Q: The target is a VapC family toxin from a Roseobacteraceae type II toxin-antitoxin system: MTHLIDTVEIFRIVGGVEDGDPLLEAIKEVSQNGKLFISVVSHGEILSQIERVPDEALRKTASQNYKQLIASIGSTRLVSFDSPVAAKWATLTSQFSAEDYPDASSEAIMVAATAEYFGYTLICQEEGWHKFLKDTKFLYV

The starting binder is an antibody Fv, numbered sequentially along each chain: VH: QVQLQESGPGLVKPSETLSLTCAVSGYSISNFKQWGWIRQPPGKGLEWIGSIFNTGSKFYNPSLKSRVTISVDTSKNQFSLKLSSVTAADTAVYYCAGRKRLSQLFDNWGQGTLVTVSS VL: QSVLTQPPSVSAAPGQKVTISCSGSSSKNGDYDVSWYQQLPGTAPKRLIYDNNNRPSGIPDRFSGSKSGTSATLGITGLQTGDEADYYCGTLFFYVISVFGGGTKLEIK

In silico complex, binder last:
Amino acid sequence: MTHLIDTVEIFRIVGGVEDGDPLLEAIKEVSQNGKLFISVVSHGEILSQIERVPDEALRKTASQNYKQLIASIGSTRLVSFDSPVAAKWATLTSQFSAEDYPDASSEAIMVAATAEYFGYTLICQEEGWHKFLKDTKFLYV
Amino acid sequence: QVQLQESGPGLVKPSETLSLTCAVSGYSISNFKQWGWIRQPPGKGLEWIGSIFNTGSKFYNPSLKSRVTISVDTSKNQFSLKLSSVTAADTAVYYCAGRKRLSQLFDNWGQGTLVTVSS
Amino acid sequence: QSVLTQPPSVSAAPGQKVTISCSGSSSKNGDYDVSWYQQLPGTAPKRLIYDNNNRPSGIPDRFSGSKSGTSATLGITGLQTGDEADYYCGTLFFYVISVFGGGTKLEIK
């Protein structure tokens, strides 16, 4: 079974989630039993946030944690956001008002659209707007 | 109306464990995205101690990490702080706080409780 | 030392305007979203501004926020004696790491 990890969960890893955390255990199990992917949208958000950190030590640690994650999954597991995925994103965006769901950013919906288009199971936290994504598969952590 | 209230001993002896509970009323803590603890030594600024995500992930200020435990009990609508091996430097007003949105810093704060570390 | 730097104090007369700055220790790549908190004497912090320039419901429009590059600013116009308080900036990194500035005491003279 193939999974896509959502941006917020990557941020937890980058921010220094503890060994033995259920998130890390879930990722290990998923990776041992199948393929794990990261969206290039998530990739861009992670790198952008790391560059925004004013504290050099925190920035360096976050960068190291992210590089370790990328090394563990392999660079071929970065999933592009191209024309067919953009079409899926447009469809998903039309299904609810983002004003009613402020955590449903354009980027968050782009990652969900990537998961739905490729048939990947999205590893994420449950959100109220997910009820509108009827063809998306979720693994809530 | 959402209210957060800290409780626990106001006096703790050096080397012992400081233990506080935050009780939430008027709102289910399961609807917060994160629950956190912040302290303020007398006459000084705010220092984030640590937080727990609603998924169970825990994050601590690196300067305190080895001594901090945060836990949540959603069935009691409460979350708690333990800080081990305290010294006089841990004397502070302790605040609990929550945030309802992933992208925003704490929007709900308790009243604060002074904890003095003294023999 | 705080990652976010604020002046230790500012002062102004009633009716005047004051600004309080908040900046990161490294400015090269630091474009981060800032919240502002007011702490009246003996009370808990109260959020005045989030996402650099948005006011929560119930906060008067004489409180304003802005950000230019790596420096954020809280502006307070029409100063009242009740505005005498400590003011803190804060930010959230990676949705998980909370950071506060050192605080600024506003004195009304």

How does it sit?

A: All structures and binding effects here are predictions from modelled interfaces, not measurements. VH CDR-H2 gathers around target Arg12, while CDR-H1 reaches Glu127 and CDR-H3 touches Val8, Pro102 and Asp103. VL CDR-L3 lies against a largely hydrophobic helical surface, and CDR-L1 meets Arg52 and Pro54.

Q: VH Phe59, in CDR-H2, rests on target Arg12, Gly15, Gly16 and Val17. Is phenylalanine 59 to aspartate good or bad for predicted binding?

A: Neither, so the start remains the incumbent. Asp59 forms a salt bridge with Arg12, which may offset the lost ring packing.

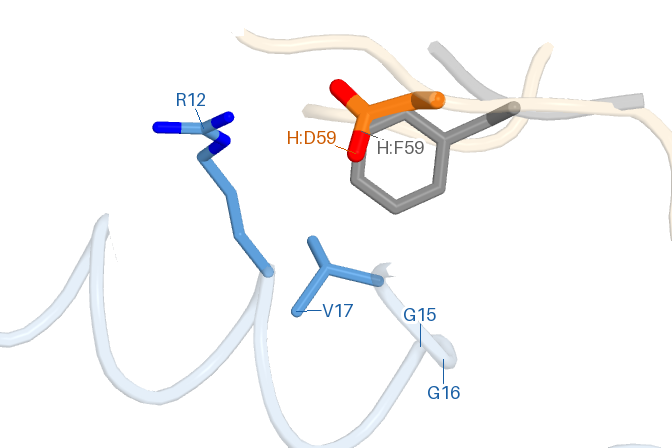
VH phenylalanine 59 to aspartate beside Arg12 and Gly15 to Val17, with the old side chain gray, the new orange and the target blue. Dashes in these pictures mark polar contacts in a single prediction; some don't hold up in repeat predictions, and the text doesn't count them.

Q: VL Tyr32, in CDR-L1, leans on target Pro54. How would tyrosine 32 to arginine, with VH phenylalanine 59 to tryptophan, change engagement?

A: Predicted engagement weakens. Trp59 keeps Arg12 and Gly15 but loses Gly16 and Val17, while Arg32 only grazes Gln49 and Arg52. Either replacement could be responsible.

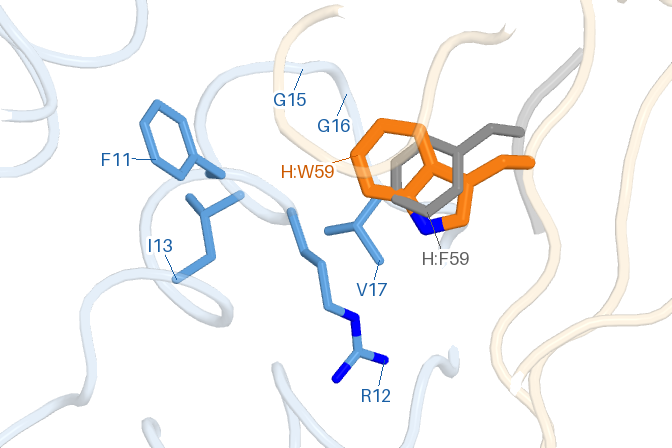
VH phenylalanine 59 to tryptophan near target Arg12, Gly15 and Val17.

Q: VH Ser57, in CDR-H2, hydrogen-bonds to target Arg12 and Asp21. Plainly, does serine 57 to alanine help or harm?

A: It harms predicted binding. Alanine makes neither bond, and VH Thr55 also loses its bond to Arg12. The hydroxyl probably organises this polar cluster.

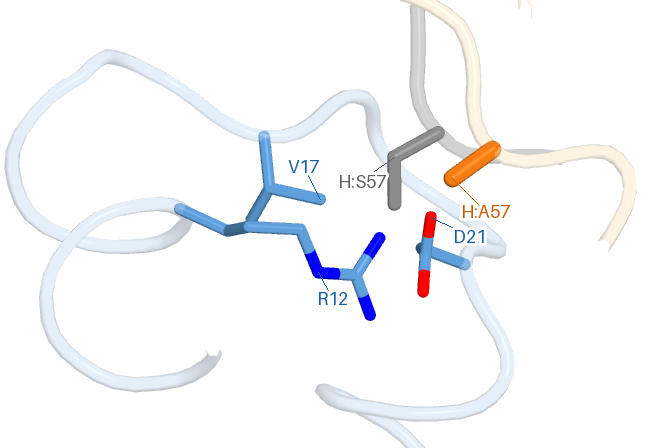
VH serine 57 to alanine near target Arg12, Val17 and Asp21.

Q: VH Lys33, in CDR-H1, forms a salt bridge with target Glu127. Summarise the consequence of lysine 33 to arginine with VL tyrosine 32 to phenylalanine, at the Pro54 contact.

A: Enhanced binding is predicted, making this candidate the incumbent. Arg33 keeps the bridge and adds a hydrogen bond to Gln125, while Phe32 has no lasting contact. Arginine's broader bonding group may help, but neither replacement is isolated.

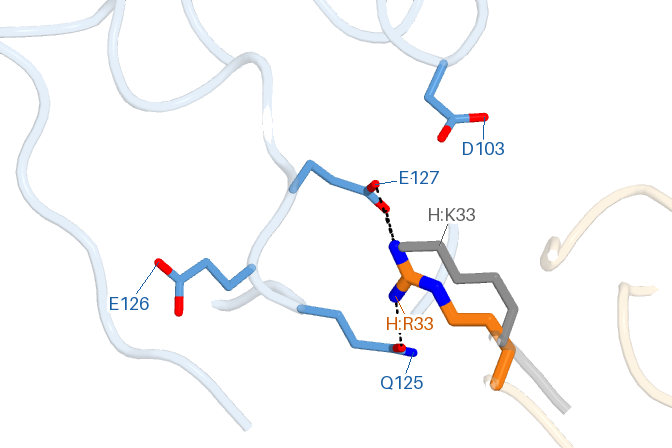
VH lysine 33 to arginine near target Asp103, Gln125 and Glu127.

Q: VL Tyr95, in CDR-L3, packs against target Val8 and Phe11. Is tyrosine 95 to phenylalanine good or bad alongside VH serine 57 to glycine, at the Arg12 and Asp21 contact?

A: Bad, the predictions say. Phe95 preserves the packing, but Gly57 forfeits both hydrogen bonds. The alanine result makes losing serine the likelier cause.

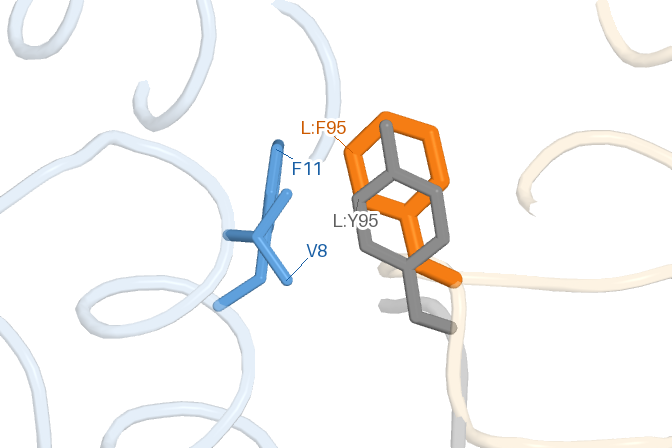
VL tyrosine 95 to phenylalanine beside target Val8 and Phe11.

Q: VL Phe94, in CDR-L3, nestles among target Phe11, Val14, Gly15, Gln49, Ile50, Val53, Leu58 and Ala62, with a backbone hydrogen bond to Gln49. How would phenylalanine 94 to valine change engagement?

A: Modelled engagement weakens sharply. Valine packs only against Phe11 and Gln49, and the hydrogen bond disappears. It seems too short to fill this hydrophobic pocket.

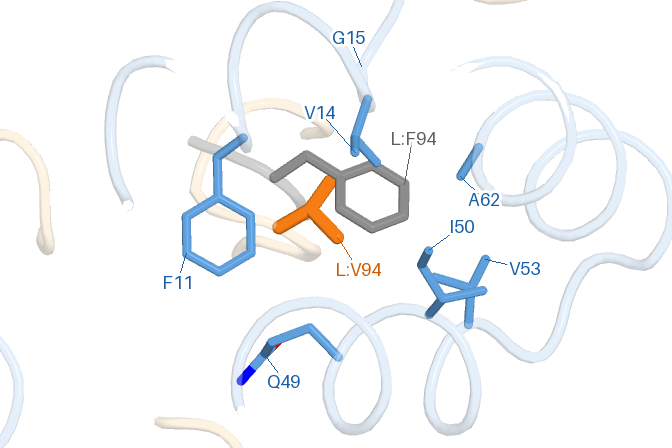
VL phenylalanine 94 to valine among target Phe11, Val14, Gln49 and Ile50.

Q: VH Lys58 brushes target Glu18 and Asp21, and VL Ile97 brushes Gly15 and Leu58. Do lysine 58 to glycine and isoleucine 97 to valine together help or harm?

A: They are predicted to harm. Only faint contacts with Asp21 and Leu58 remain. Such small changes explain little, though removing a positive charge near acidic residues could matter.

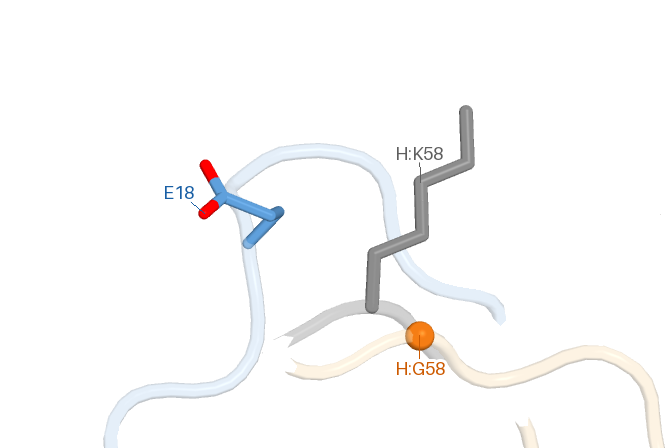
VH lysine 58 to glycine near target Glu18.

Q: VL Asn29, in CDR-L1, skims target Arg52, Val53 and Pro54. Summarise asparagine 29 to tyrosine with VH serine 57 to isoleucine, again at Arg12 and Asp21.

A: Greatly reduced binding is predicted, and the pose is too uncertain to read contacts. Isoleucine lacks serine's hydroxyl and either larger residue might crowd the interface, but that is conjecture.

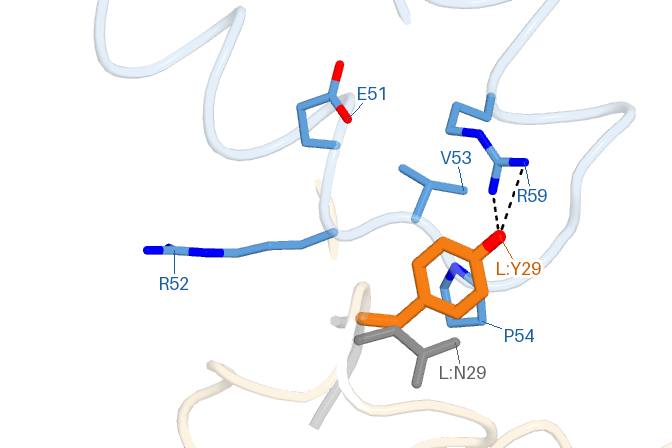
VL asparagine 29 to tyrosine near target Arg52, Val53 and Pro54.

Q: In CDR-H2, VH Phe53 lies against target Arg12, and Phe59 still covers Arg12 and Gly15 to Val17. Good or bad: phenylalanine 53 to asparagine with phenylalanine 59 to arginine?

A: Neither in the predictions, so the incumbent stays. Asn53 hardly reaches Arg12, but Arg59 hydrogen-bonds to the Gly15 backbone and VH Lys65 gains a salt bridge with Glu18. Polar contacts apparently compensate for the rings.

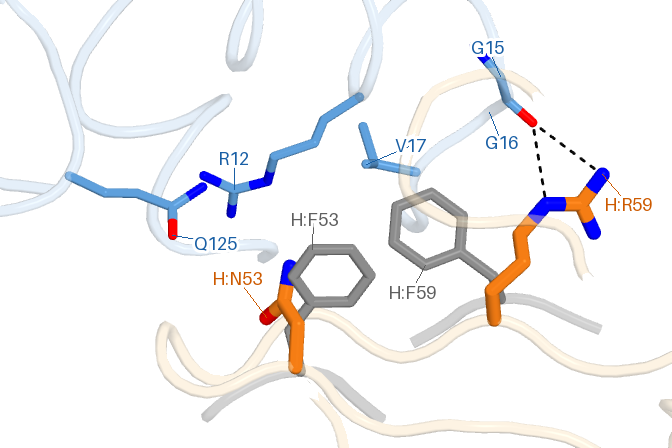
VH phenylalanine 53 to asparagine and phenylalanine 59 to arginine near target Arg12 and Gly15.

Q: VH Trp35, in CDR-H1, has no consistent target contact. How would tryptophan 35 to valine change engagement?

A: It strengthens predicted engagement and becomes the incumbent. Val35 makes no consistent contact either, so the contacts offer no explanation. An indirect effect on loop positioning is possible.

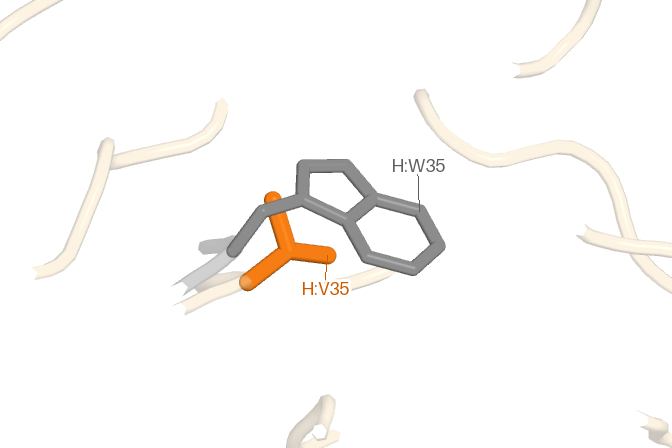
VH tryptophan 35 to valine, with no target residue close enough to draw.

Q: VH Tyr60 rests against target Glu18, and VL Phe93, in CDR-L3, against Pro54 and Leu58. Do tyrosine 60 to glutamine and phenylalanine 93 to asparagine help or harm?

A: They harm predicted binding severely. Gln60 hydrogen-bonds to Glu18, but Asn93 loses Pro54, and neighbouring Phe94 loses its backbone bond to Gln49. Disturbed CDR-L3 packing is plausible, though the replacements are not separated.

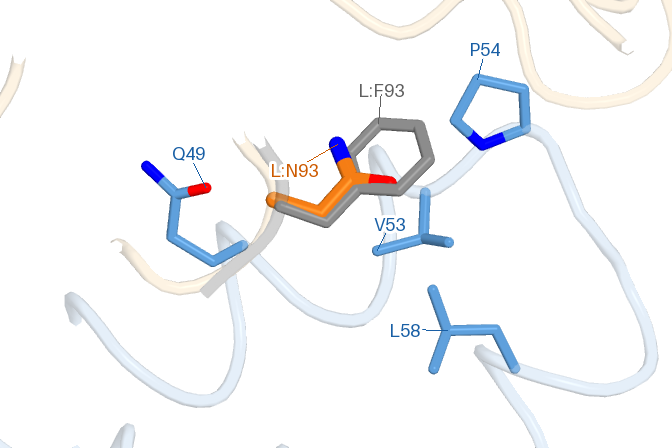
VL phenylalanine 93 to asparagine near target Gln49, Pro54 and Leu58.

Q: In CDR-H2, VH Thr55 hydrogen-bonds to target Arg12 and touches Gln125 and Val141, while Gly56 has no regular partner. Summarise threonine 55 to lysine with glycine 56 to lysine.

A: Predicted binding improves, and the pair joins the incumbent. Lys55 forms a salt bridge with Glu127, Lys56 packs against Val141 and bonds to its backbone, and VH Asn54 gains a hydrogen bond to Gln125. Long, positive side chains seem to suit this acidic region, though their shares are unknown.

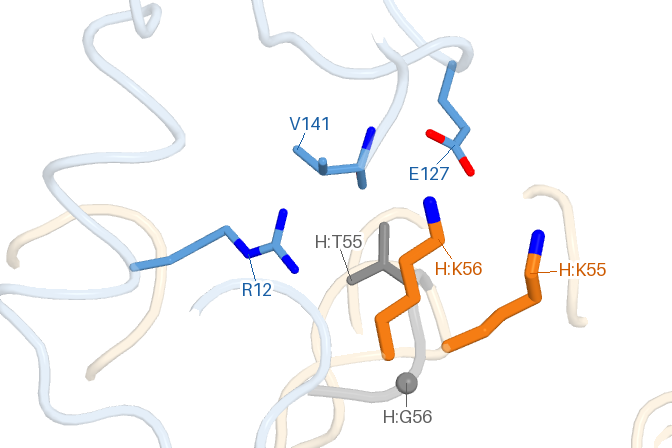
VH threonine 55 and glycine 56 to lysine near target Arg12, Glu127 and Val141, with the old binder overlaid on the new pose.

Q: In CDR-H1, VH Arg33 now forms a salt bridge with target Asp103 and touches Glu127, while Asn31 lacks a stable contact. Good or bad: arginine 33 to lysine with asparagine 31 to glycine?

A: Predicted binding is about the same, so neither is kept. Lys33 bridges Asp103 and Glu127, Gly31 stays clear, and Lys56 loses its bond to Val141. Either positive residue appears workable here.

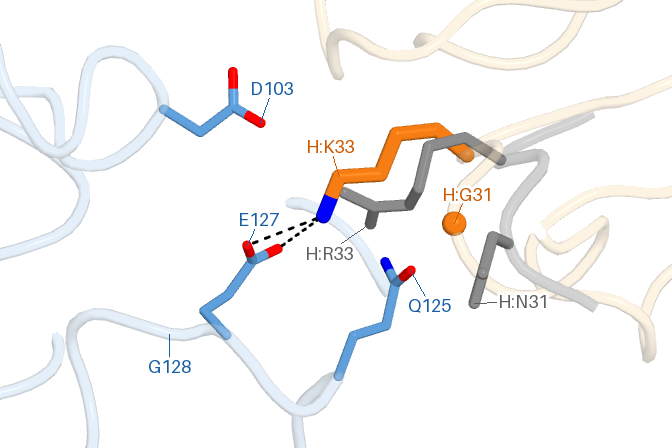
VH arginine 33 to lysine and asparagine 31 to glycine, with target Asp103, Gln125 and Glu127.

Q: VH Leu102, in CDR-H3, packs against target Val8 and Asp103. How would leucine 102 to proline change engagement?

A: Computed engagement falls steeply. Proline keeps Asp103 but loses Val8, and VH Arg33 loses its bridge to Asp103. Shorter reach and a constrained backbone may both contribute.

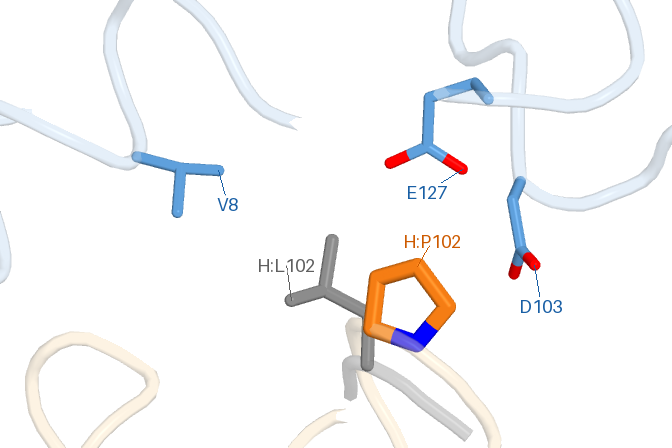
VH leucine 102 to proline near target Val8, Asp103 and Glu127.

Q: Which design is best overall?

A: The incumbent with VH Arg33, Val35, Lys55 and Lys56 and VL Phe32, predicted to bind far better than the start, with a confidently modelled interface: VH: QVQLQESGPGLVKPSETLSLTCAVSGYSISNFRQVGWIRQPPGKGLEWIGSIFNKKSKFYNPSLKSRVTISVDTSKNQFSLKLSSVTAADTAVYYCAGRKRLSQLFDNWGQGTLVTVSS VL: QSVLTQPPSVSAAPGQKVTISCSGSSSKNGDFDVSWYQQLPGTAPKRLIYDNNNRPSGIPDRFSGSKSGTSATLGITGLQTGDEADYYCGTLFFYVISVFGGGTKLEIK

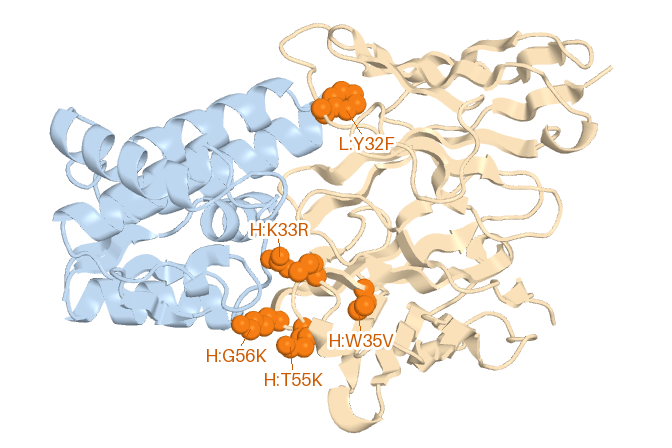
The final complex, with the target pale blue, the binder pale orange and changed side chains as orange spheres.

Q: What does this target want from a binder?

A: The predictions favor a large aromatic at VL 94 for the hydrophobic pocket, leucine at VH 102 against Val8, and serine at VH 57 for Arg12 and Asp21. Less certainly, they favor keeping VL Phe93 by Pro54. Around Asp103, Glu127 and Val141, they favor a positive residue at VH 33 and the lysine pair at VH 55 and 56. VH 35 does better with valine than tryptophan, and VH 59 tolerates charged replacements. They disfavor shrinking the VL 94 anchor, removing the VH Ser57 hydroxyl and placing proline at VH 102.